The target is a 4'-phosphopantetheinyl transferase domain-containing protein from Acinetobacter.

Target sequence: MKIFVHYLCLEKLLNTESSTNKKVLTKIEKKNIQNQRNFYLKEFLHTDKPINITEDRYGKPYAIDYPHLCFNQSHSQSFYALVYNKQNVHVGVDIEDFSRSIHMDALAKRYFHIEEVRKWEEMGKSKKIWLKIWTIKEAVLKAHGLGIRLSLKTLNTNIDDKTNMGIVRHEQLGRFRYQCFDMKSSMMTIAYQDLGMDAEIFFK

Starting nanobody, numbered sequentially along the chain: QVQLQESGGGLVQAGGSLRLSCAASGSSISNYSVGWYRQAPGKQREFVAISNSGITGYAGSVKGRFTISRDNAKNTVYLQMNSLEPEDTAVYYCNVSLGDEPYWGQGTQVTVSA

Modelled complex:
């Protein structure tokens, strides 16, 4: 099973001078990102025709004419990631810049499982561990397809400082696999439906 | 079409270093993503490192110990592996993803003894 990844500087996609030091995108910038996403998906599908992308009732984009195409995207202040396959494997991605200022204690109390908080504190409240937990949770929810707005506290990633891939299980979500990537300036996590084996992940 | 040839593997003691090379022929790889992957006995092939247009990324298990680099004049990508551990023992492959099909080298064996 193959999952393909584009990972690039957000500035290159915007095709304009960045006017913001924040993660807020203009209407034009959002359109440029959508156009580039669709270009990558058209190349993958070997088609010159427009791809009819619409949103489901939860706001997740999908290609109406290509039901086996699964894709998901994420951006940070600095980077953009797109993951996709045409094997009908639900997939999600989340990316966070290491430089982002984060209220880690408050967000961990609100969104982390009690065992995750305990392990994070035992590891000296490492920002890297925090970002692994966060990006795994976000990627898994995005892979599931957002049909369930779950309290993140009930999802235990059960990671430690050496964990970079594994399985997340939850009674309401089912089973998902994930892999964490330490990109030069960001943490990126890819999650996908567990079909009994790890996916091969290929960067484009 | 591109052809890839890995070299630089071997036997090394824990804590040691090796430098792997991935030489490409048939076309320039300067504008493509080149990755390193590894496969230990009885395990699935796993991602190690990626180089793409000034962007580098690493599997968390090797970050800080491994460094990927390019030499475009030689059409070659390198993997510098430092502070090697027995768990790094594997066949290492380089890869270029063009379209739907990845192009793989033959692989080079790395063995790290205690």
């Amino acid at each position: 099973m193959k999952i393909f990844v584009h990972y690039l500087c957000l500035e290159k996609l915007l095709n304009t001078e960045s006017s913001t030091n924040k993660k807020v995108l203009t209407k034009i910038e959002k359109k440029n990102i959508q156009n580039q996403r669709n270009f990558y998906l058209k190349e993958f599908l070997h088609t010159d025709k427009p791809i009819n992308i619409t949103e489901d009732r939860y706001g997740k984009p999908y290609a109406i004419d290509y039901p086996h195409l699964c894709f998901n995207q994420s951006h940070s202040q600095s980077f953009y990631a797109l993951v996709y396959n045409k094997q009908n494997v639900h997939v999600g991605v989340d990316i966070e810049d290491f430089s982002r200022s984060i209220h880690m204690d408050a967000l961990a109390k609100r969104y982390f499982h009690i065992e995750e908080v305990r392990k994070w504190e035992e590891m000296g409240k490492s920002k890297k561990i925090w970002l692994k937990i966060w990006t795994i949770k976000e990627a898994v929810l995005k892979a599931h397809g957002l049909g369930i707005r779950l309290s993140l506290k009930t999802l235990n990633t059960n990671i430690d400082d050496k964990t970079n891939m594994g399985i997340v299980r939850h009674e309401q979500l089912g089973r998902f696999r994930y892999q964490c990537f330490d990109m030069k300036s960001s943490m990126m996590t890819i999650a996908y439906q567990d079909l009994g084996m790890d996916a091969e992940i290929f960067f484009k | 079409q591109v052809q890839l040839q890995e070299s630089g593997g071997g036997l090394v003691q824990a804590g040691g270093s090796l430098r792997l090379s991935c030489a490409a022929s048939g076309s320039s790889i300067s504008n493509y993503s080149v990755g390193w992957y590894r496969q230990a006995p009885g395990k699935q092939r796993e991602f190690v490192a990626i180089s793409n247009s000034g962007i580098t990324g690493y599997a968390g298990s090797v970050k800080g110990r491994f460094t990927i680099s390019r030499d475009n004049a030689k059409n070659t990508v390198y993997l510098q592996m430092n502070s090697l551990e027995p768990e790094d023992t594997a066949v290492y492959y380089c890869n270029v993803s063009l379209g739907d099909e990845p192009y793989w080298g033959q692989g080079t064996q790395v063995t790290v003894s205690a």

All structures and binding effects described here are model predictions, and experiments might show something different.

## Variant 1: G57A

G57, in the nanobody's CDR2, only grazed the target's strand residues D182 and M183. With G57A, the nanobody was predicted to bind more weakly. The variant could not be placed reliably on the target, so its contacts were unknown. Both neighbours, T56 and Y58, had made backbone hydrogen bonds to the target, and this close approach may have left no room for even a methyl group.

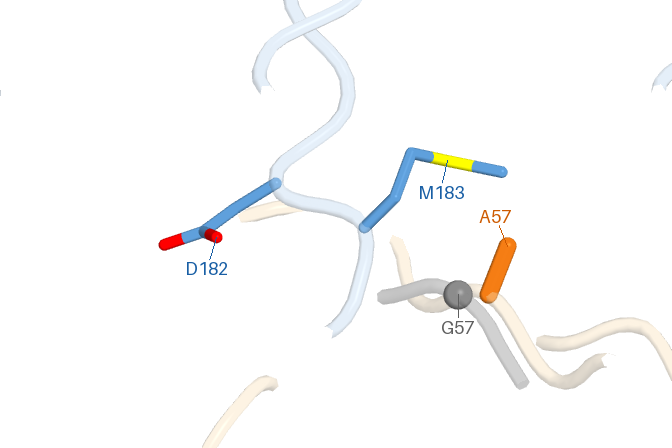
G57A beside D182 and M183, with the old side chain in gray, the new one in orange and target residues in blue. Here and below, any dashes link polar atoms that lie close in one sampled model; a bond that most other predictions lack is treated as absent in the text.

## Variant 2: G57F

G57F put an aromatic ring on the same glycine, next to the target's D182 and M183. The swap was predicted to weaken binding. Again no dependable binding arrangement emerged. Crowding could explain this, as could a need for a backbone shape that glycine adopts more easily than other residues.

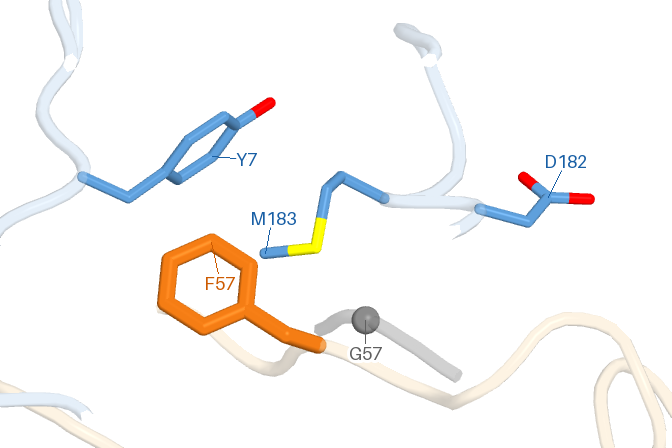
G57F with the target's Y7, D182 and M183.

## Variant 3: G99V

G99, in CDR3, hydrogen-bonded through its backbone to K204, the last residue of the target chain. The G99V variant was predicted to bind more weakly, and its position on the target was uncertain. Valine branches close to the backbone and may have restricted the bend of the loop. The starting design remained the parent sequence.

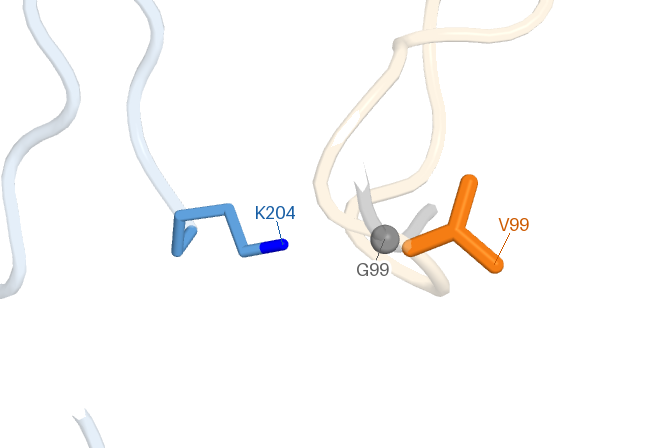
G99V with the target's K204.

## Variant 4: I50V

I50, in CDR2, rested against the target's F203, and I50V shortened it by one carbon. This swap was predicted to strengthen binding, and the variant became the parent sequence. Valine kept the F203 contact, while the nanobody's P102 gained one with the target's K2. The smaller hydrophobic side chain may have let the surfaces settle together more comfortably.

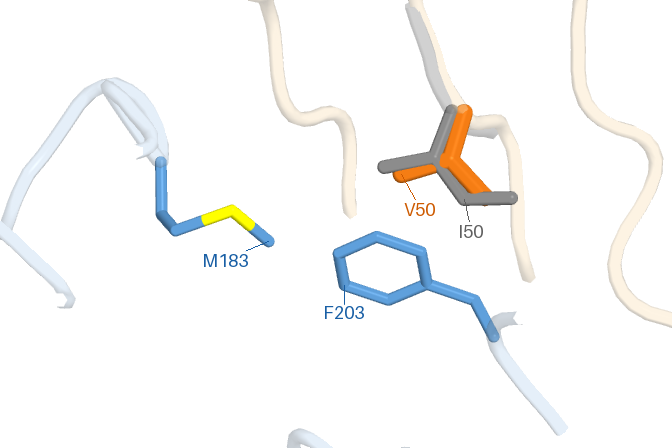
I50V with the target's M183 and F203.

## Variant 5: V50K

V50K replaced the valine lying against the target's F203 with a long, positively charged side chain. The variant was predicted to bind far more weakly, and the modelling gave it no trustworthy placement. Burying a charge beside an aromatic, hydrophobic patch without an acidic partner would probably have been costly.

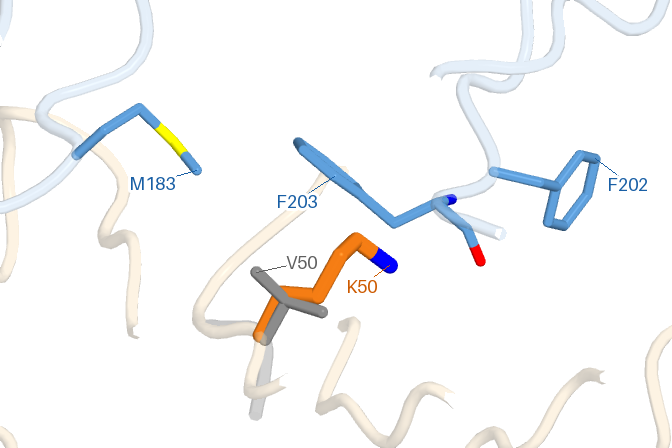
V50K laid onto the parent's pose, with the target's M183, F202 and F203.

## Variant 6: S33A

S33, in CDR1, touched the target's F203 and K204 and hydrogen-bonded to the K204 backbone. S33A removed its hydroxyl group. The variant was predicted to bind much more tightly and was carried forward with I50V. Alanine still touched both residues, without the hydrogen bond. A hydroxyl must shed water to enter an interface, and this bond may not have repaid that cost.

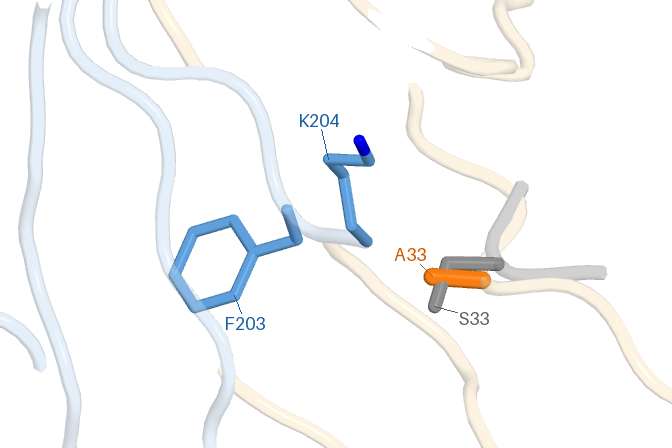
S33A with the target's F203 and K204.

## Variant 7: D100S

In the new parent sequence, CDR3 residue D100 lay against the target's F44 and K86, forming a salt bridge with the lysine. D100S was predicted to weaken binding. Serine stayed on F44 and hydrogen-bonded to the target's H46, but a neutral hydroxyl apparently could not make up for the lost charge pair.

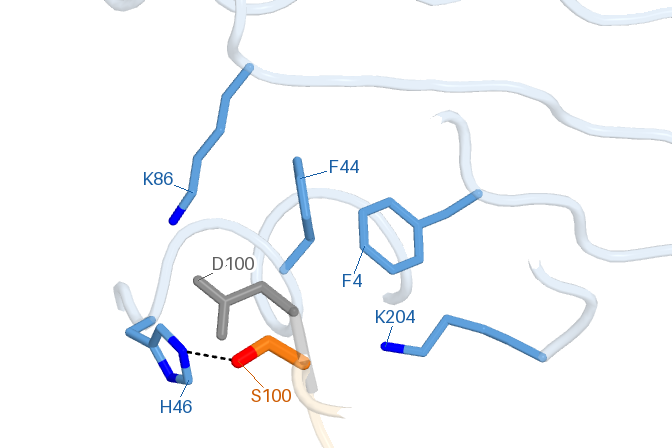
D100S with the target's F4, F44, H46, K86 and K204.

## Variant 8: T56P

T56, in CDR2, shared a backbone-to-backbone hydrogen bond with the target's K184. With T56P, the nanobody was predicted to bind far more weakly. Proline touched K184 but lost that bond, while the nanobody's N52 gained one to the backbone of the target's Y7. Proline has no amide hydrogen and constrains the chain, so it probably disrupted the backbone pairing.

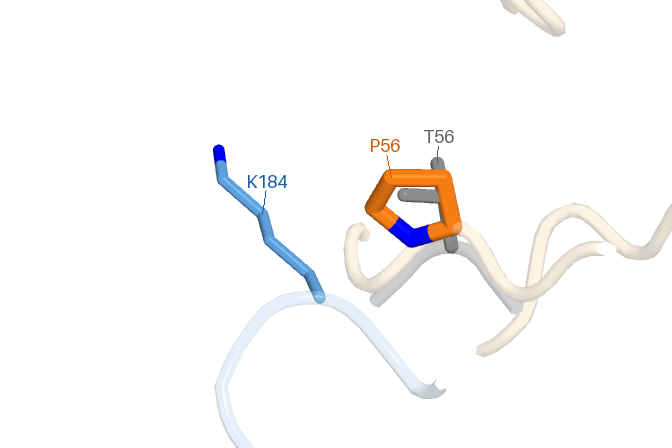
T56P with the target's K184.

## Variant 9: D100G

D100G removed the side chain that met the target's F44 and K86. The variant was predicted to bind more weakly. Glycine merely brushed the target's E43 and K204, and the framework shifted: Y37 moved its hydrogen bond from the backbone of target I201 to that of F203, and Q44 lost its bond to target D198 while gaining contact with E200. The nanobody's A33 also left F203. Losing the salt bridge and loosening the loop may both have mattered.

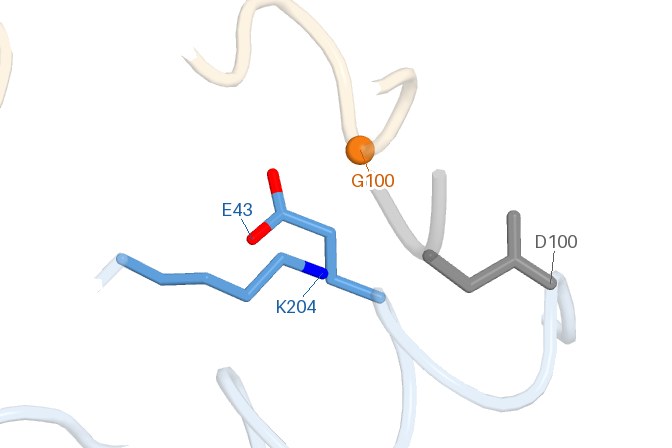
D100G with the target's E43 and K204, the old binder laid onto the new pose.

## Variant 10: S97F

S97, in CDR3, made only glancing contact with the target's F4, F202, F203 and K204. S97F was predicted to strengthen binding and joined S33A/I50V in the parent sequence. The new ring packed against F4, F202 and K204, probably filling a hydrophobic space that serine had left open.

Elsewhere, the nanobody's Y37 switched its hydrogen bond from the I201 backbone to the F203 backbone, Q44 reached target E200, and G54 gained a backbone hydrogen bond to target K184. The A33 contact with F203 and the G99 bond to K204 were lost.

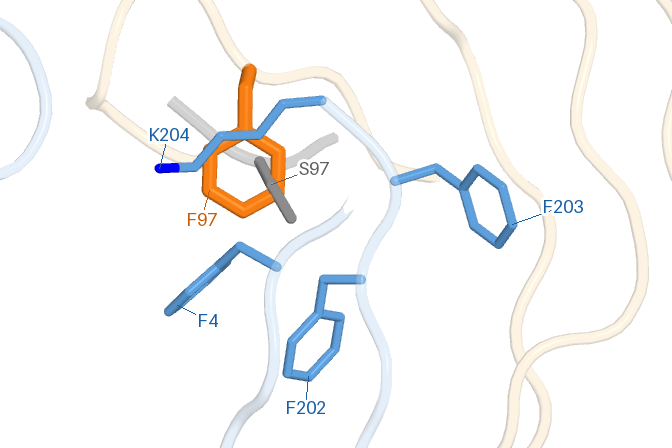
S97F with the target's F4, F202, F203 and K204.

## Variant 11: V50Y

V50 still sat against the target's F203 when V50Y introduced a large ring with a hydroxyl. The variant was predicted to bind more weakly. Yet tyrosine touched the target's Y7, M183 and F203 and hydrogen-bonded to the Y7 backbone. The added contacts did not explain the result, though the ring may have been too bulky for a site where valine had outperformed isoleucine.

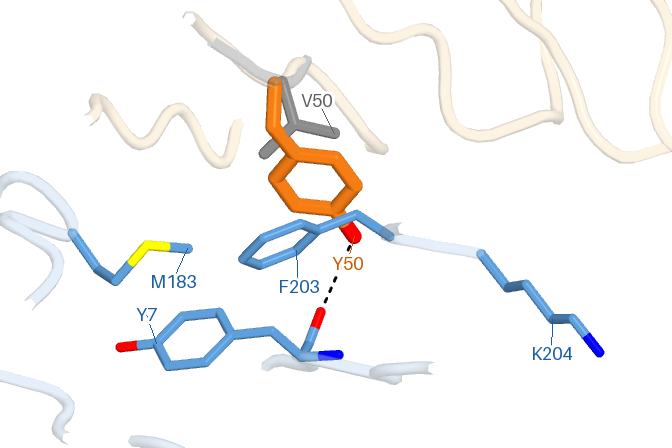
V50Y with the target's Y7, M183, F203 and K204.

## Variant 12: D100L

In the parent sequence carrying F97, D100 touched the target's F44 and H46, hydrogen-bonded to H46 and formed its salt bridge with K204. D100L was predicted to weaken binding. Leucine lay against the target's E43 and H46, and the nanobody's Q44 lost contact with E200. Although similar to aspartate in shape, leucine could supply neither polar interaction, which likely accounted for the loss.

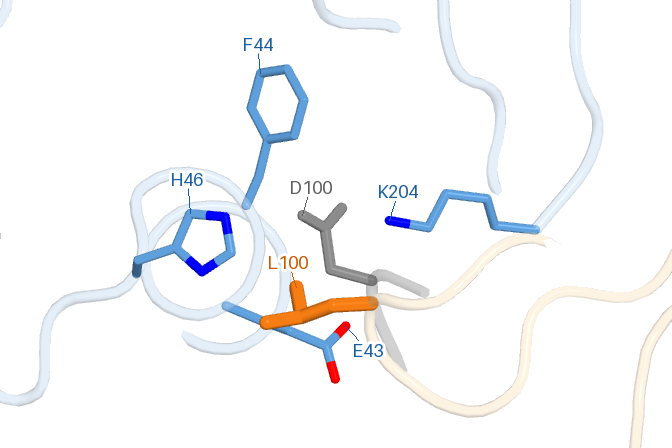
D100L with the target's E43, F44, H46 and K204.

## Variant 13: V50F

V50F replaced the valine on the target's F203 with a ring lacking tyrosine's hydroxyl. This variant was predicted to bind more weakly. Phenylalanine reached the target's Y7, M183 and F203, but the nanobody's G54 and T56 lost their backbone hydrogen bonds to K184, and I55 lost contact with it too. The bulk seemed to pry CDR2 away, suggesting that size was the difficulty with both rings.

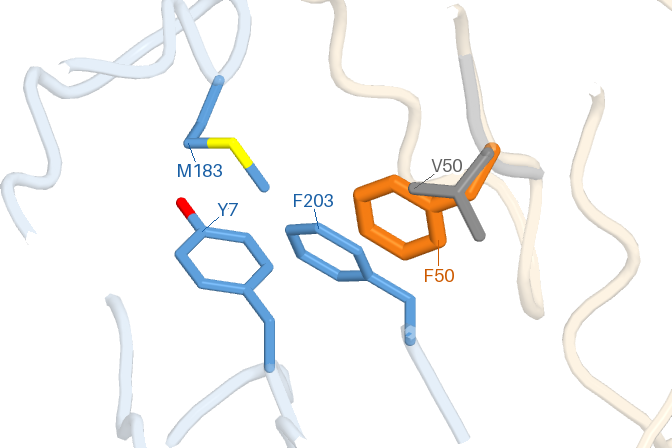
V50F with the target's Y7, M183 and F203.

## Variant 14: D100F

D100F exchanged the aspartate that engaged the target's F44, H46 and K204 for an aromatic residue. The swap was predicted to weaken binding greatly. The ring nestled against the target's F4, F44 and K204, and the nanobody's G99 regained its bond to K204, while I55 lost contact with target F79. The new packing apparently could not offset the missing salt bridge and H46 hydrogen bond, and the ring may also have crowded the site.

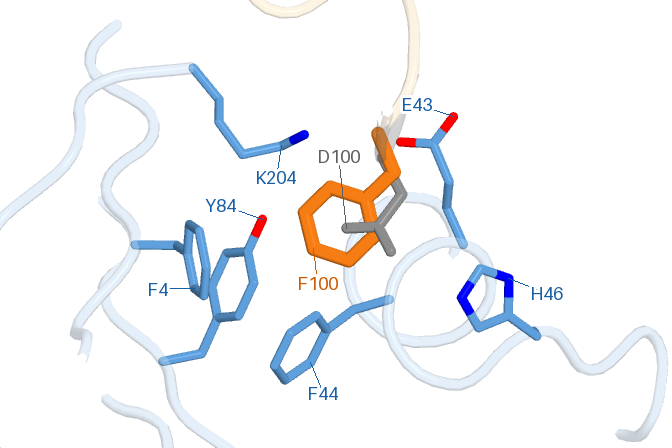
D100F with the target's F4, E43, F44, H46, Y84 and K204.

## Variant 15: G57E

G57E placed an acidic side chain where glycine had skimmed the target's D182 and M183. The variant was predicted to bind far more weakly, with no reliable placement on the target. As with alanine and phenylalanine, the likely problem was giving up glycine's small size or flexibility. Repulsion from D182 may have added to it.

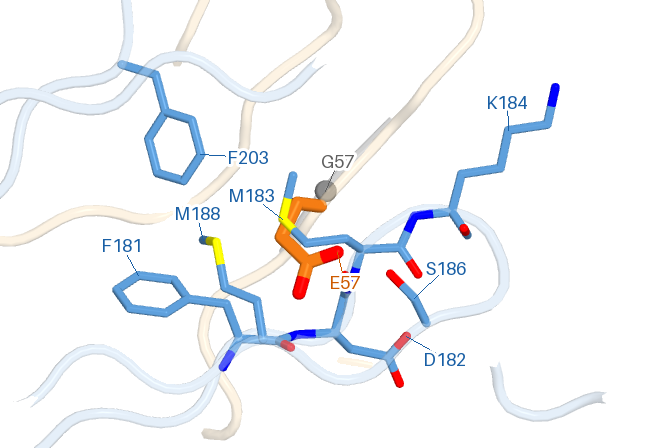
G57E laid onto the parent's pose, with the target's strand from F181 to M183 and nearby K184 and F203.

## Variant 16: F97L

F97 packed against the target's F4, F202 and K204, and F97L kept the position hydrophobic but removed the ring. The variant was predicted to bind more weakly. Leucine touched the same residues, perhaps fitting the aromatic patch less fully. Several changes seen with S97F were reversed: Y37 returned to the I201 backbone, Q44 moved from E200 to D198, and G54 lost its bond to K184. The nanobody's N52 gained a hydrogen bond to the K204 backbone.

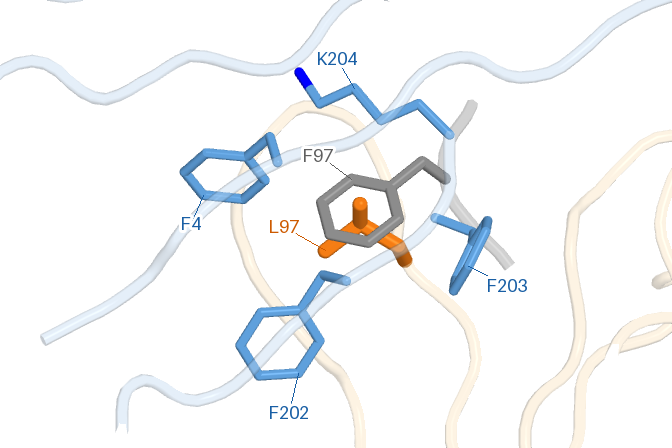
F97L with the target's F4, F202, F203 and K204.

## Variant 17: D100I

D100I put a branched hydrophobic residue in place of the aspartate beside the target's F44, H46 and K204. It was predicted to weaken binding. Like leucine, isoleucine touched the target's E43 and H46 without a hydrogen bond or salt bridge. Every replacement tried here had removed the negative charge, the most likely shared cause.

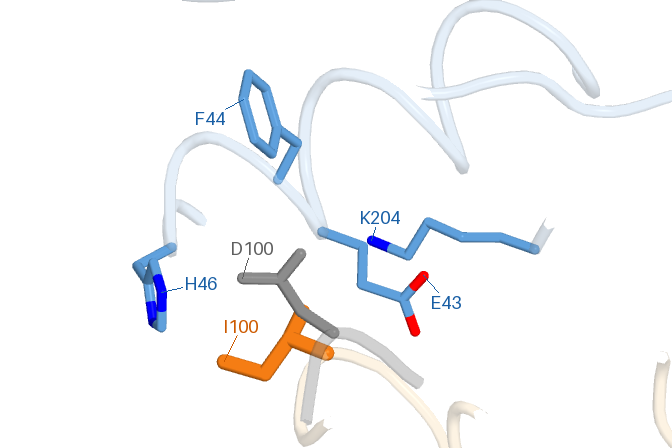
D100I with the target's E43, F44, H46 and K204.

## What the predictions favored

The best design, S33A/I50V/S97F, had a confidently modelled interface and was predicted to bind much more tightly than the starting nanobody.

Final sequence: QVQLQESGGGLVQAGGSLRLSCAASGSSISNYAVGWYRQAPGKQREFVAVSNSGITGYAGSVKGRFTISRDNAKNTVYLQMNSLEPEDTAVYYCNVFLGDEPYWGQGTQVTVSA

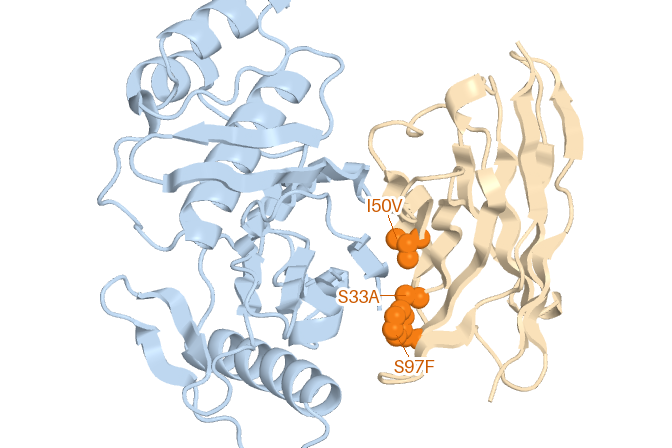
The final complex, with the target in pale blue, the binder in pale orange and the side chains that differ from the start as orange spheres.

The predictions favored hydrophobic side chains of the right size around the end of the target chain: an aromatic ring at binder position 97 against F4 and F202, a compact valine at 50 against F203, and alanine at 33 beside K204. Framework residues Y37, F47 and W104 also covered the target's aromatic surface, CDR2's I55 lay across Y7, L8 and C9, and R45 and K63 paired with the target's E200 and D182, though none of these was varied.

Along the target's D182 to K184, the predictions favored close backbone pairing with CDR2, with glycine at 57 and a residue at 56 that retained its amide hydrogen. In CDR3, they favored glycine over valine at 99, and aspartate at 100 within reach of H46 and a target lysine. The swaps to avoid were a ring or lysine at 50, proline at 56, a side chain at 57 and loss of the charge at 100, even where these brought new contacts.